The target was a WYL domain-containing protein from Chryseobacterium. Its site was a mostly helical surface, where a hydrophobic patch lay among charged side chains.

This was the target's sequence: MKKDFYLTRYALIIKRLESSPATYSQLEDYLLNSFEFQDAGIKSYSIRTLQRDIREISDLFNLSIHNKKKGDNRYYIESRPTMEVDEYNQKQPQQEKD

The binder began as this antibody Fv: VH: QVQLQESGPGLVAPSQSLSITCTVSGFSLTDYSVNWVRQPPGKGLEWLGMIRSGGSTAYNSALKSRLSISKDNSKSQVFLKMNSLHTDDTARYYCARSELMVFDYWGQGTTVTVSS VL: DIVLTQSPASLSASVGETVTITCRASGNVYNFLAWYQQKQGKSPQLLVYYARFLADGVPSRFSGSGSGTQYSLKINSLQPDDFGSYYCQHILDYPYTFGGGTKLEIK

Co-folded model of the target and the binder:
Amino acid sequence: MKKDFYLTRYALIIKRLESSPATYSQLEDYLLNSFEFQDAGIKSYSIRTLQRDIREISDLFNLSIHNKKKGDNRYYIESRPTMEVDEYNQKQPQQEKD
Amino acid sequence: QVQLQESGPGLVAPSQSLSITCTVSGFSLTDYSVNWVRQPPGKGLEWLGMIRSGGSTAYNSALKSRLSISKDNSKSQVFLKMNSLHTDDTARYYCARSELMVFDYWGQGTTVTVSS
Amino acid sequence: DIVLTQSPASLSASVGETVTITCRASGNVYNFLAWYQQKQGKSPQLLVYYARFLADGVPSRFSGSGSGTQYSLKINSLQPDDFGSYYCQHILDYPYTFGGGTKLEIK
């Protein structure tokens, strides 16, 4: 793979969680069955990688993914207002958590 | 050196089919996706579809019934076919390589005029 | 499908000025947004990816910003070589639609 595949992986995670909360196993199945993973020949996706991806997504895309500890440990995107362009620009010197 | 070059028919009559070939060099079609984009004269860019490194495709839903994208990895060629042409399909047609889901290298484009 | 609305459709500015072009998405694209420059008669060229990262070789007077549904491209200290058209594109999900474009004319 010429470039890091991780940005494609992040987009897939966001798309999956936008539709509904998901367990690690549901995210794993979604990713491994995606055209992008199959075309890249990637055959595994660990919970450790998911945990790193969640952190990186939060840092790069200014959104939060949380694990709902109650019940079956589902991951979900935190419902928060979208930042306005001017507000985002004013906060750019220090990255703000979602 | 990464290059893409489109080759098409120039002038095509309405209701007929368009075939354009994108010949690539400097990279392998087994490693990258290739996208098709068109631009009518004086207008903006319209994404038509793509073929991924493994051969799967995705299409612009508005044009899906008329489009087909295929490739020959050994010849380093990607093919666009569009059926049932209208004069509105007059445009410059580009192929572009995807990297990080963005189009980092573009061909020069080839102009197709649909006219009787 | 996500619809991208660029504004303004065209603008004129002098060399040395600063301009801002905006792109509004009909739904959240989570910073999966790119900017392209197209000089007249030429192919588009990538400027910005993921809303804020400059492509290789792009001068630092270009910058991208935004989140959610609102994104901007800013060009500081306009140069004669900067005139042309600018397009945003979302890349989160298919179809990878483009904005309608902004034509930048230098006075």

Every structure and every effect on binding described here came from computation, and none was tested in the laboratory. Antibody residues carry HC or LC for the heavy or light chain, and are numbered sequentially along each chain.

At the start, HC Leu100, HC Met101 and several LC aromatic rings covered the target's patch around Leu7, Ala11, Ile14 and Phe61, while polar groups met its charged residues. Each mutant was compared with the template, meaning the best design up to that point.

The first mutant, LC D93E, came out behind in the prediction. LC Asp93 had rested against the target's Lys15 and formed a salt bridge with it. Glutamate kept the charge but added a methylene, and the complex could no longer be placed reliably. That suggested side-chain length mattered here, and the aspartate stayed.

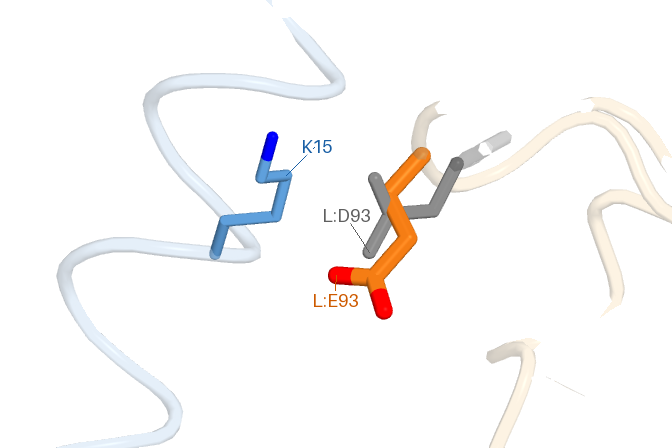
LC D93E is shown beside Lys15, with the old side chain gray, the new one orange and the target's residue blue. Each close-up shows one of several predicted models, with close polar atoms joined by dashes; the text follows the consensus of the predictions, so the two can differ.

HC G55S ranked about level with the template. Both glycine and serine only grazed the target's Asp39, though the binder shifted and neighboring HC Gly54 lost its backbone hydrogen bond to that residue. The new hydroxyl apparently offered nothing useful, and the mutation was set aside.

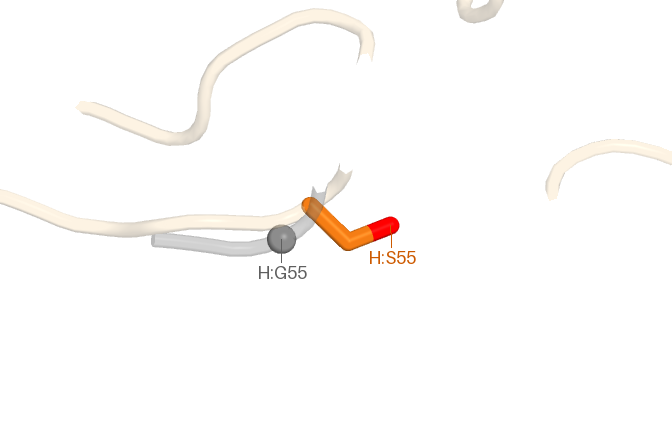
HC G55S is shown with no target residue near enough to draw.

LC L92F made a better predicted binder. The leucine had leaned on the target's Ala11, whereas phenylalanine lay against Ile14 and Lys15 and made a backbone hydrogen bond to Lys15. HC Met101 lost its contact with Ala11, but a broad ring suits both isoleucine and the hydrocarbon stem of lysine, which probably outweighed the loss. This mutant became the template.

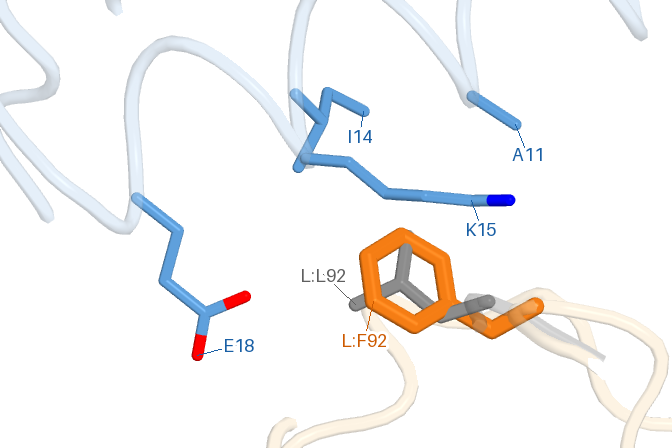
LC L92F is shown with the target's Ala11, Ile14, Lys15 and Glu18.

With LC Y94G, the design ranked far lower. The tyrosine had donated a hydrogen bond to the target's Glu36, and without it no dependable binding arrangement emerged. Glycine removed that reach and may also have loosened the loop, so the tyrosine was retained.

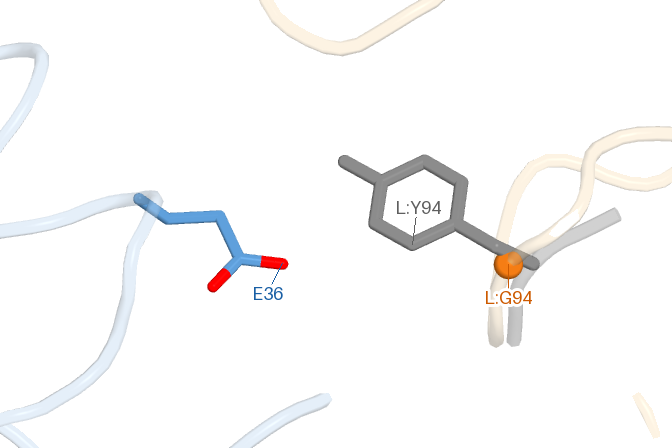
LC Y94G is shown with the target's Glu36.

HC S53D fell far behind in the prediction. The serine had made only glancing contact with the target's Lys2 and Asp39, and the mutant's placement was uncertain. A plausible cause was repulsion between the new carboxylate and Asp39. The template stood.

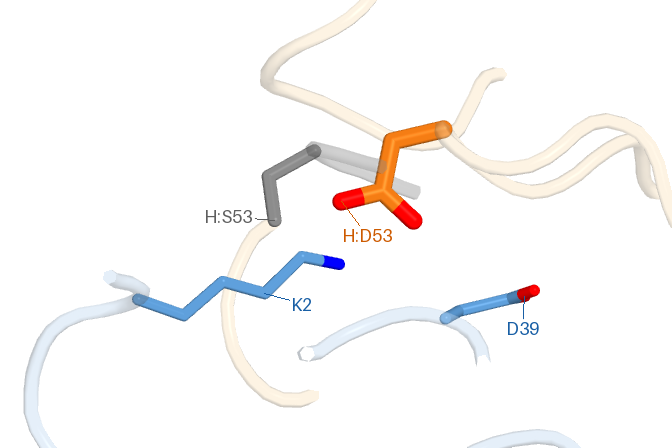
HC S53D is shown with the target's Lys2 and Asp39.

HC S98H left the ranking essentially unchanged. Histidine, like serine, merely brushed the target's Asp4. Elsewhere, LC Tyr50, LC Arg52 and LC Phe53 picked up contacts with the target's Pro93, Tyr88 and Lys91, respectively. These additions brought no clear predicted benefit, and the mutation was not kept.

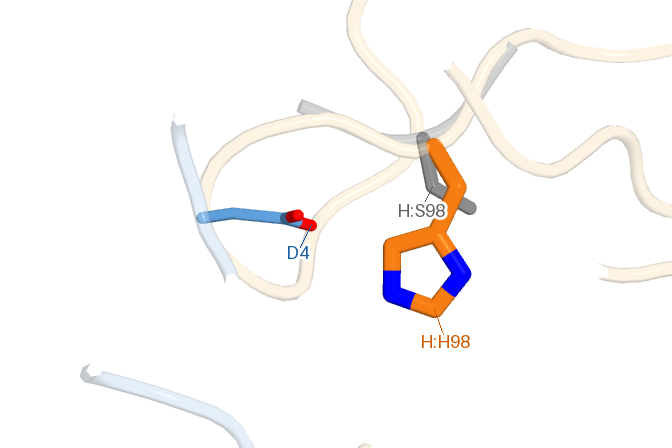
HC S98H is shown near the target's Asp4, with the old binder laid onto the new pose.

HC S56N was a poorer predicted binder. In the template, the serine sat against the target's Asp39 and hydrogen-bonded to it through both backbone and side chain. Asparagine only skimmed Phe35 and Asp39, and the binder moved. A new hydrogen bond from LC Arg52 to the backbone of the target's Asp59 apparently could not replace the small hydroxyl's close fit, so serine stayed.

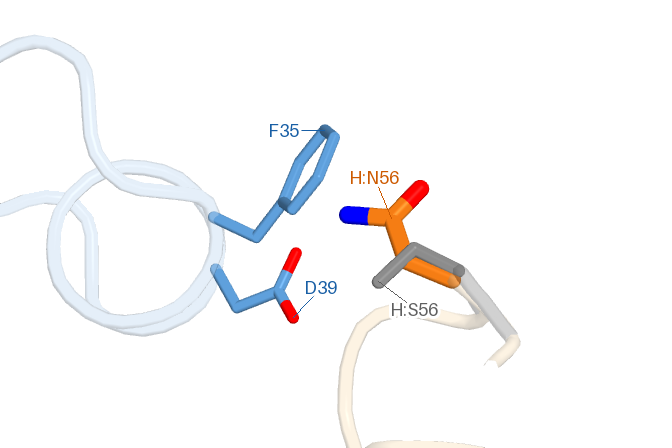
HC S56N is shown near the target's Phe35 and Asp39, with the old binder superimposed on the new pose.

HC S53Y ranked lower than the template. Where serine had hardly reached the target's Lys2 and Asp39, tyrosine settled against Ala40, but HC Arg52 lost its packing with Asp39. The ring may have disturbed its neighbor. Together with the aspartate result, this pointed to a small, neutral residue here, and serine remained.

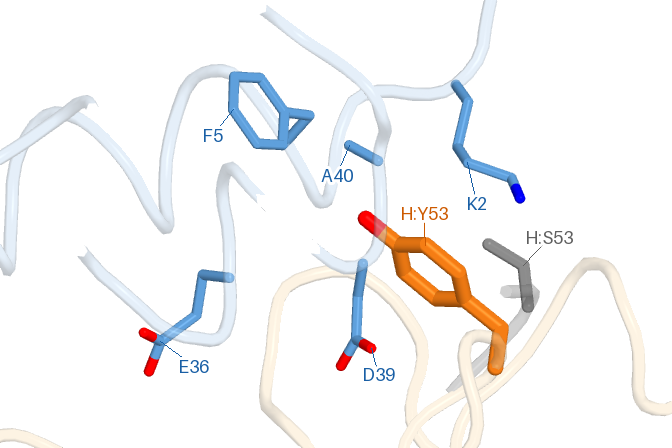
HC S53Y is shown with the target's Lys2, Phe5, Glu36, Asp39 and Ala40.

The prediction put HC R52N behind as well. Arginine had formed a salt bridge with the target's Glu36 and lain along Asp39, which the shorter, neutral asparagine scarcely reached. The binder shifted, HC Gly55 and HC Ser56 lost their backbone hydrogen bonds to Asp39, and HC Ser56 traded its packing there for the target's Phe35. LC Phe92 also gained contact with the target's Glu18. The arginine, which was kept, seemed to hold its whole loop against the acidic pair.

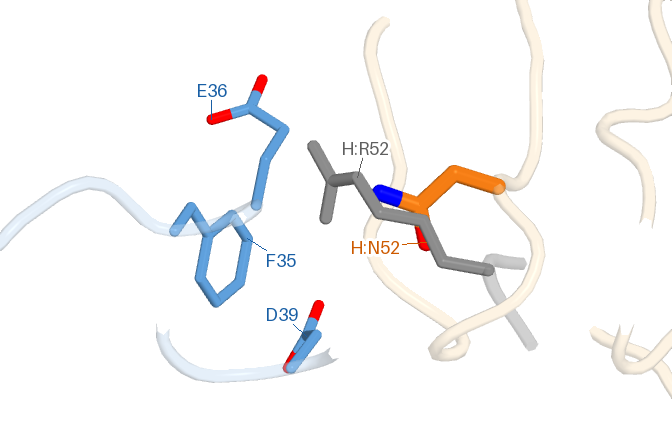
HC R52N is shown with the target's Phe35, Glu36 and Asp39.

LC F32P gave a far poorer predicted binder and was discarded. The phenylalanine had spanned the target's Ala11, Ile14 and Phe61, while the proline mutant had no trustworthy position on the target. Proline both removed the aromatic surface and constrained the backbone, and either could have been responsible.

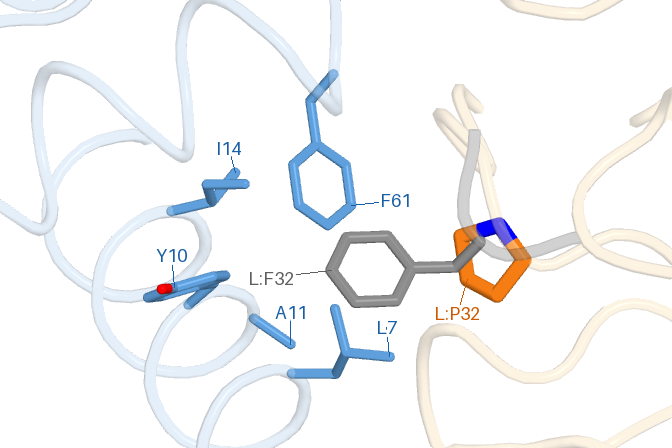
LC F32P is shown with the target's Leu7, Tyr10, Ala11, Ile14 and Phe61.

At the same position, LC F32I ranked lower. Isoleucine still met the target's Ala11 and Phe61 but missed Ile14. HC Met101 regained Ala11, and LC Asn31 gained packing with Phe61 and a hydrogen bond to its backbone. Those gains seemingly did not make up for the ring, and the template was unchanged.

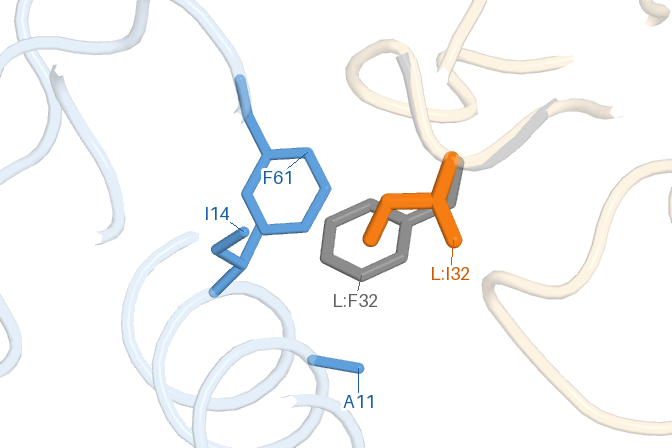
LC F32I is shown near the target's Ala11, Ile14 and Phe61, with the old binder overlaid on the new pose.

LC F32L also came out behind in the prediction. Leucine likewise kept the target's Ala11 and Phe61 and lost Ile14. As the binder shifted, LC Phe53 gained the target's Leu60, but Asp39 lost its packing with HC Arg52 and its hydrogen bonds from the backbones of HC Gly55 and HC Ser56. Hydrophobicity alone appeared insufficient here, so the larger, flat phenylalanine stayed.

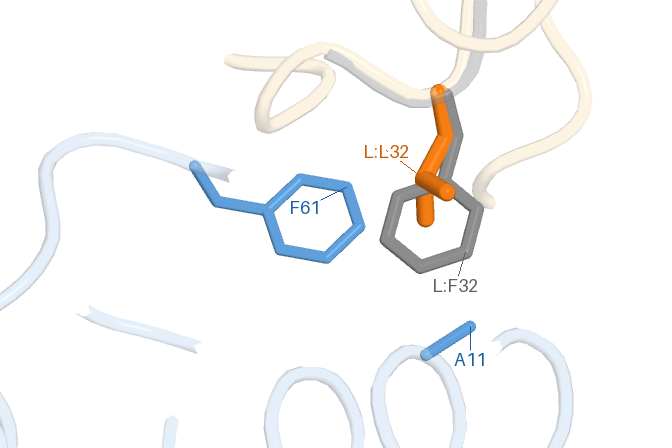
LC F32L is shown near the target's Ala11 and Phe61, with the old binder laid onto the new pose.

On the other chain, HC Y32T ranked higher. Tyrosine had only brushed the target's Lys3, and threonine did no more with Met1. HC Leu100 gained packing against the target's Asp4, although HC Glu99 also drew near that like charge. These mixed changes did not clearly explain the result. The mutation joined LC L92F in the template.

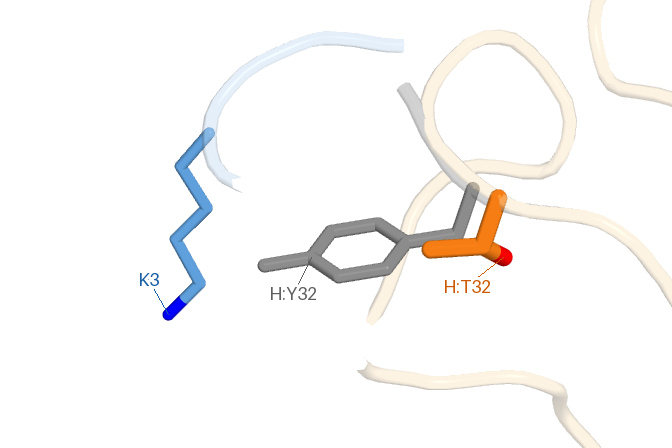
HC Y32T is shown with the target's Lys3.

HC D104A came out ahead in the prediction and was carried forward. Neither residue had a lasting contact with the target, so the effect was presumably indirect. HC Glu99 was no longer close to the target's Asp4, and HC Leu100 lost its packing there, while LC Phe32 gained the target's Tyr10 and LC Tyr50 its Pro93. Reduced charge repulsion may have helped.

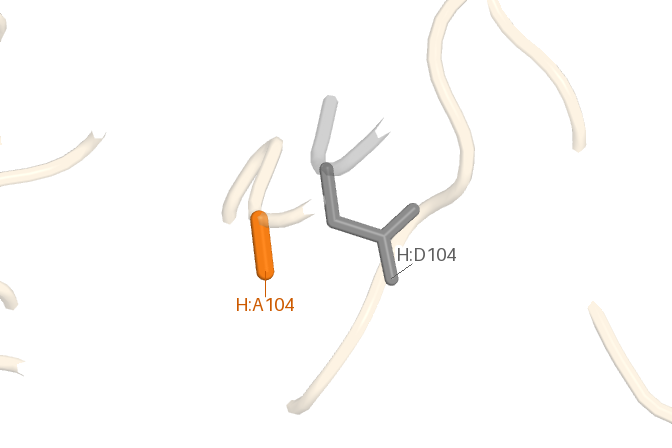
HC D104A is shown with no target residue close enough to include.

LC Y50L was a better predicted binder and was also kept. Tyrosine had touched the target's Leu7, Phe61 and Pro93, and leucine retained Leu7 and Phe61. New packing appeared between HC Arg52 and the target's Glu36, HC Leu100 and its Asp4, and LC Asn31 and its Phe61, although LC Phe32 lost Ile14. The smaller hydrophobic side chain perhaps let the surrounding loops settle closer.

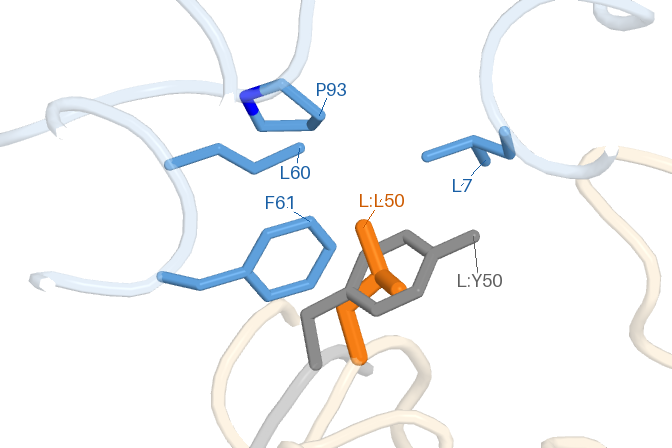
LC Y50L is shown with the target's Leu7, Leu60, Phe61 and Pro93.

The best design therefore combined LC L92F, LC Y50L, HC Y32T and HC D104A. It ranked far higher than the starting antibody, and its interface was predicted with confidence.

This was its sequence: VH: QVQLQESGPGLVAPSQSLSITCTVSGFSLTDTSVNWVRQPPGKGLEWLGMIRSGGSTAYNSALKSRLSISKDNSKSQVFLKMNSLHTDDTARYYCARSELMVFAYWGQGTTVTVSS VL: DIVLTQSPASLSASVGETVTITCRASGNVYNFLAWYQQKQGKSPQLLVYLARFLADGVPSRFSGSGSGTQYSLKINSLQPDDFGSYYCQHIFDYPYTFGGGTKLEIK

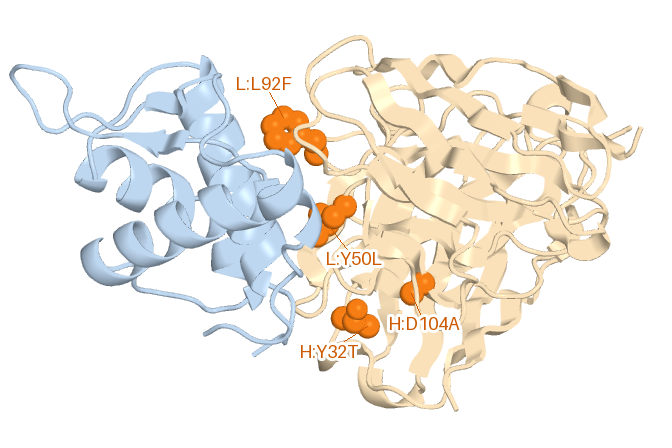
The whole final complex is shown with the target pale blue, the binder pale orange and the side chains that differ from the start as orange spheres.

So what did this target want from a binder? Over its hydrophobic patch, the predictions favored side chains matched in shape to each position: LC Phe32 on Tyr10, Ala11 and Phe61, LC Phe92 on Ile14 and Lys15, and the smaller LC Leu50 on Leu7 and Phe61. HC Leu100, HC Met101 and LC Tyr30 extended that cover, and LC Arg52 and LC Phe53 engaged the target from Tyr88 to Pro93, though none of these was varied.

Around the patch, the predictions favored polar partners of suitable length: LC Asp93 for the target's Lys15, LC Tyr94 and HC Arg52 for its Glu36, and the compact run of HC Gly54, HC Gly55 and HC Ser56 for its Asp39. Away from the main contacts, they preferred HC Thr32 and HC Ala104, for less certain reasons. They argued against putting negative charge or bulk at HC position 53, giving up the ring at LC position 32, and replacing the side chains that bonded to the target's Lys15, Glu36 and Asp39, even with a close chemical relative.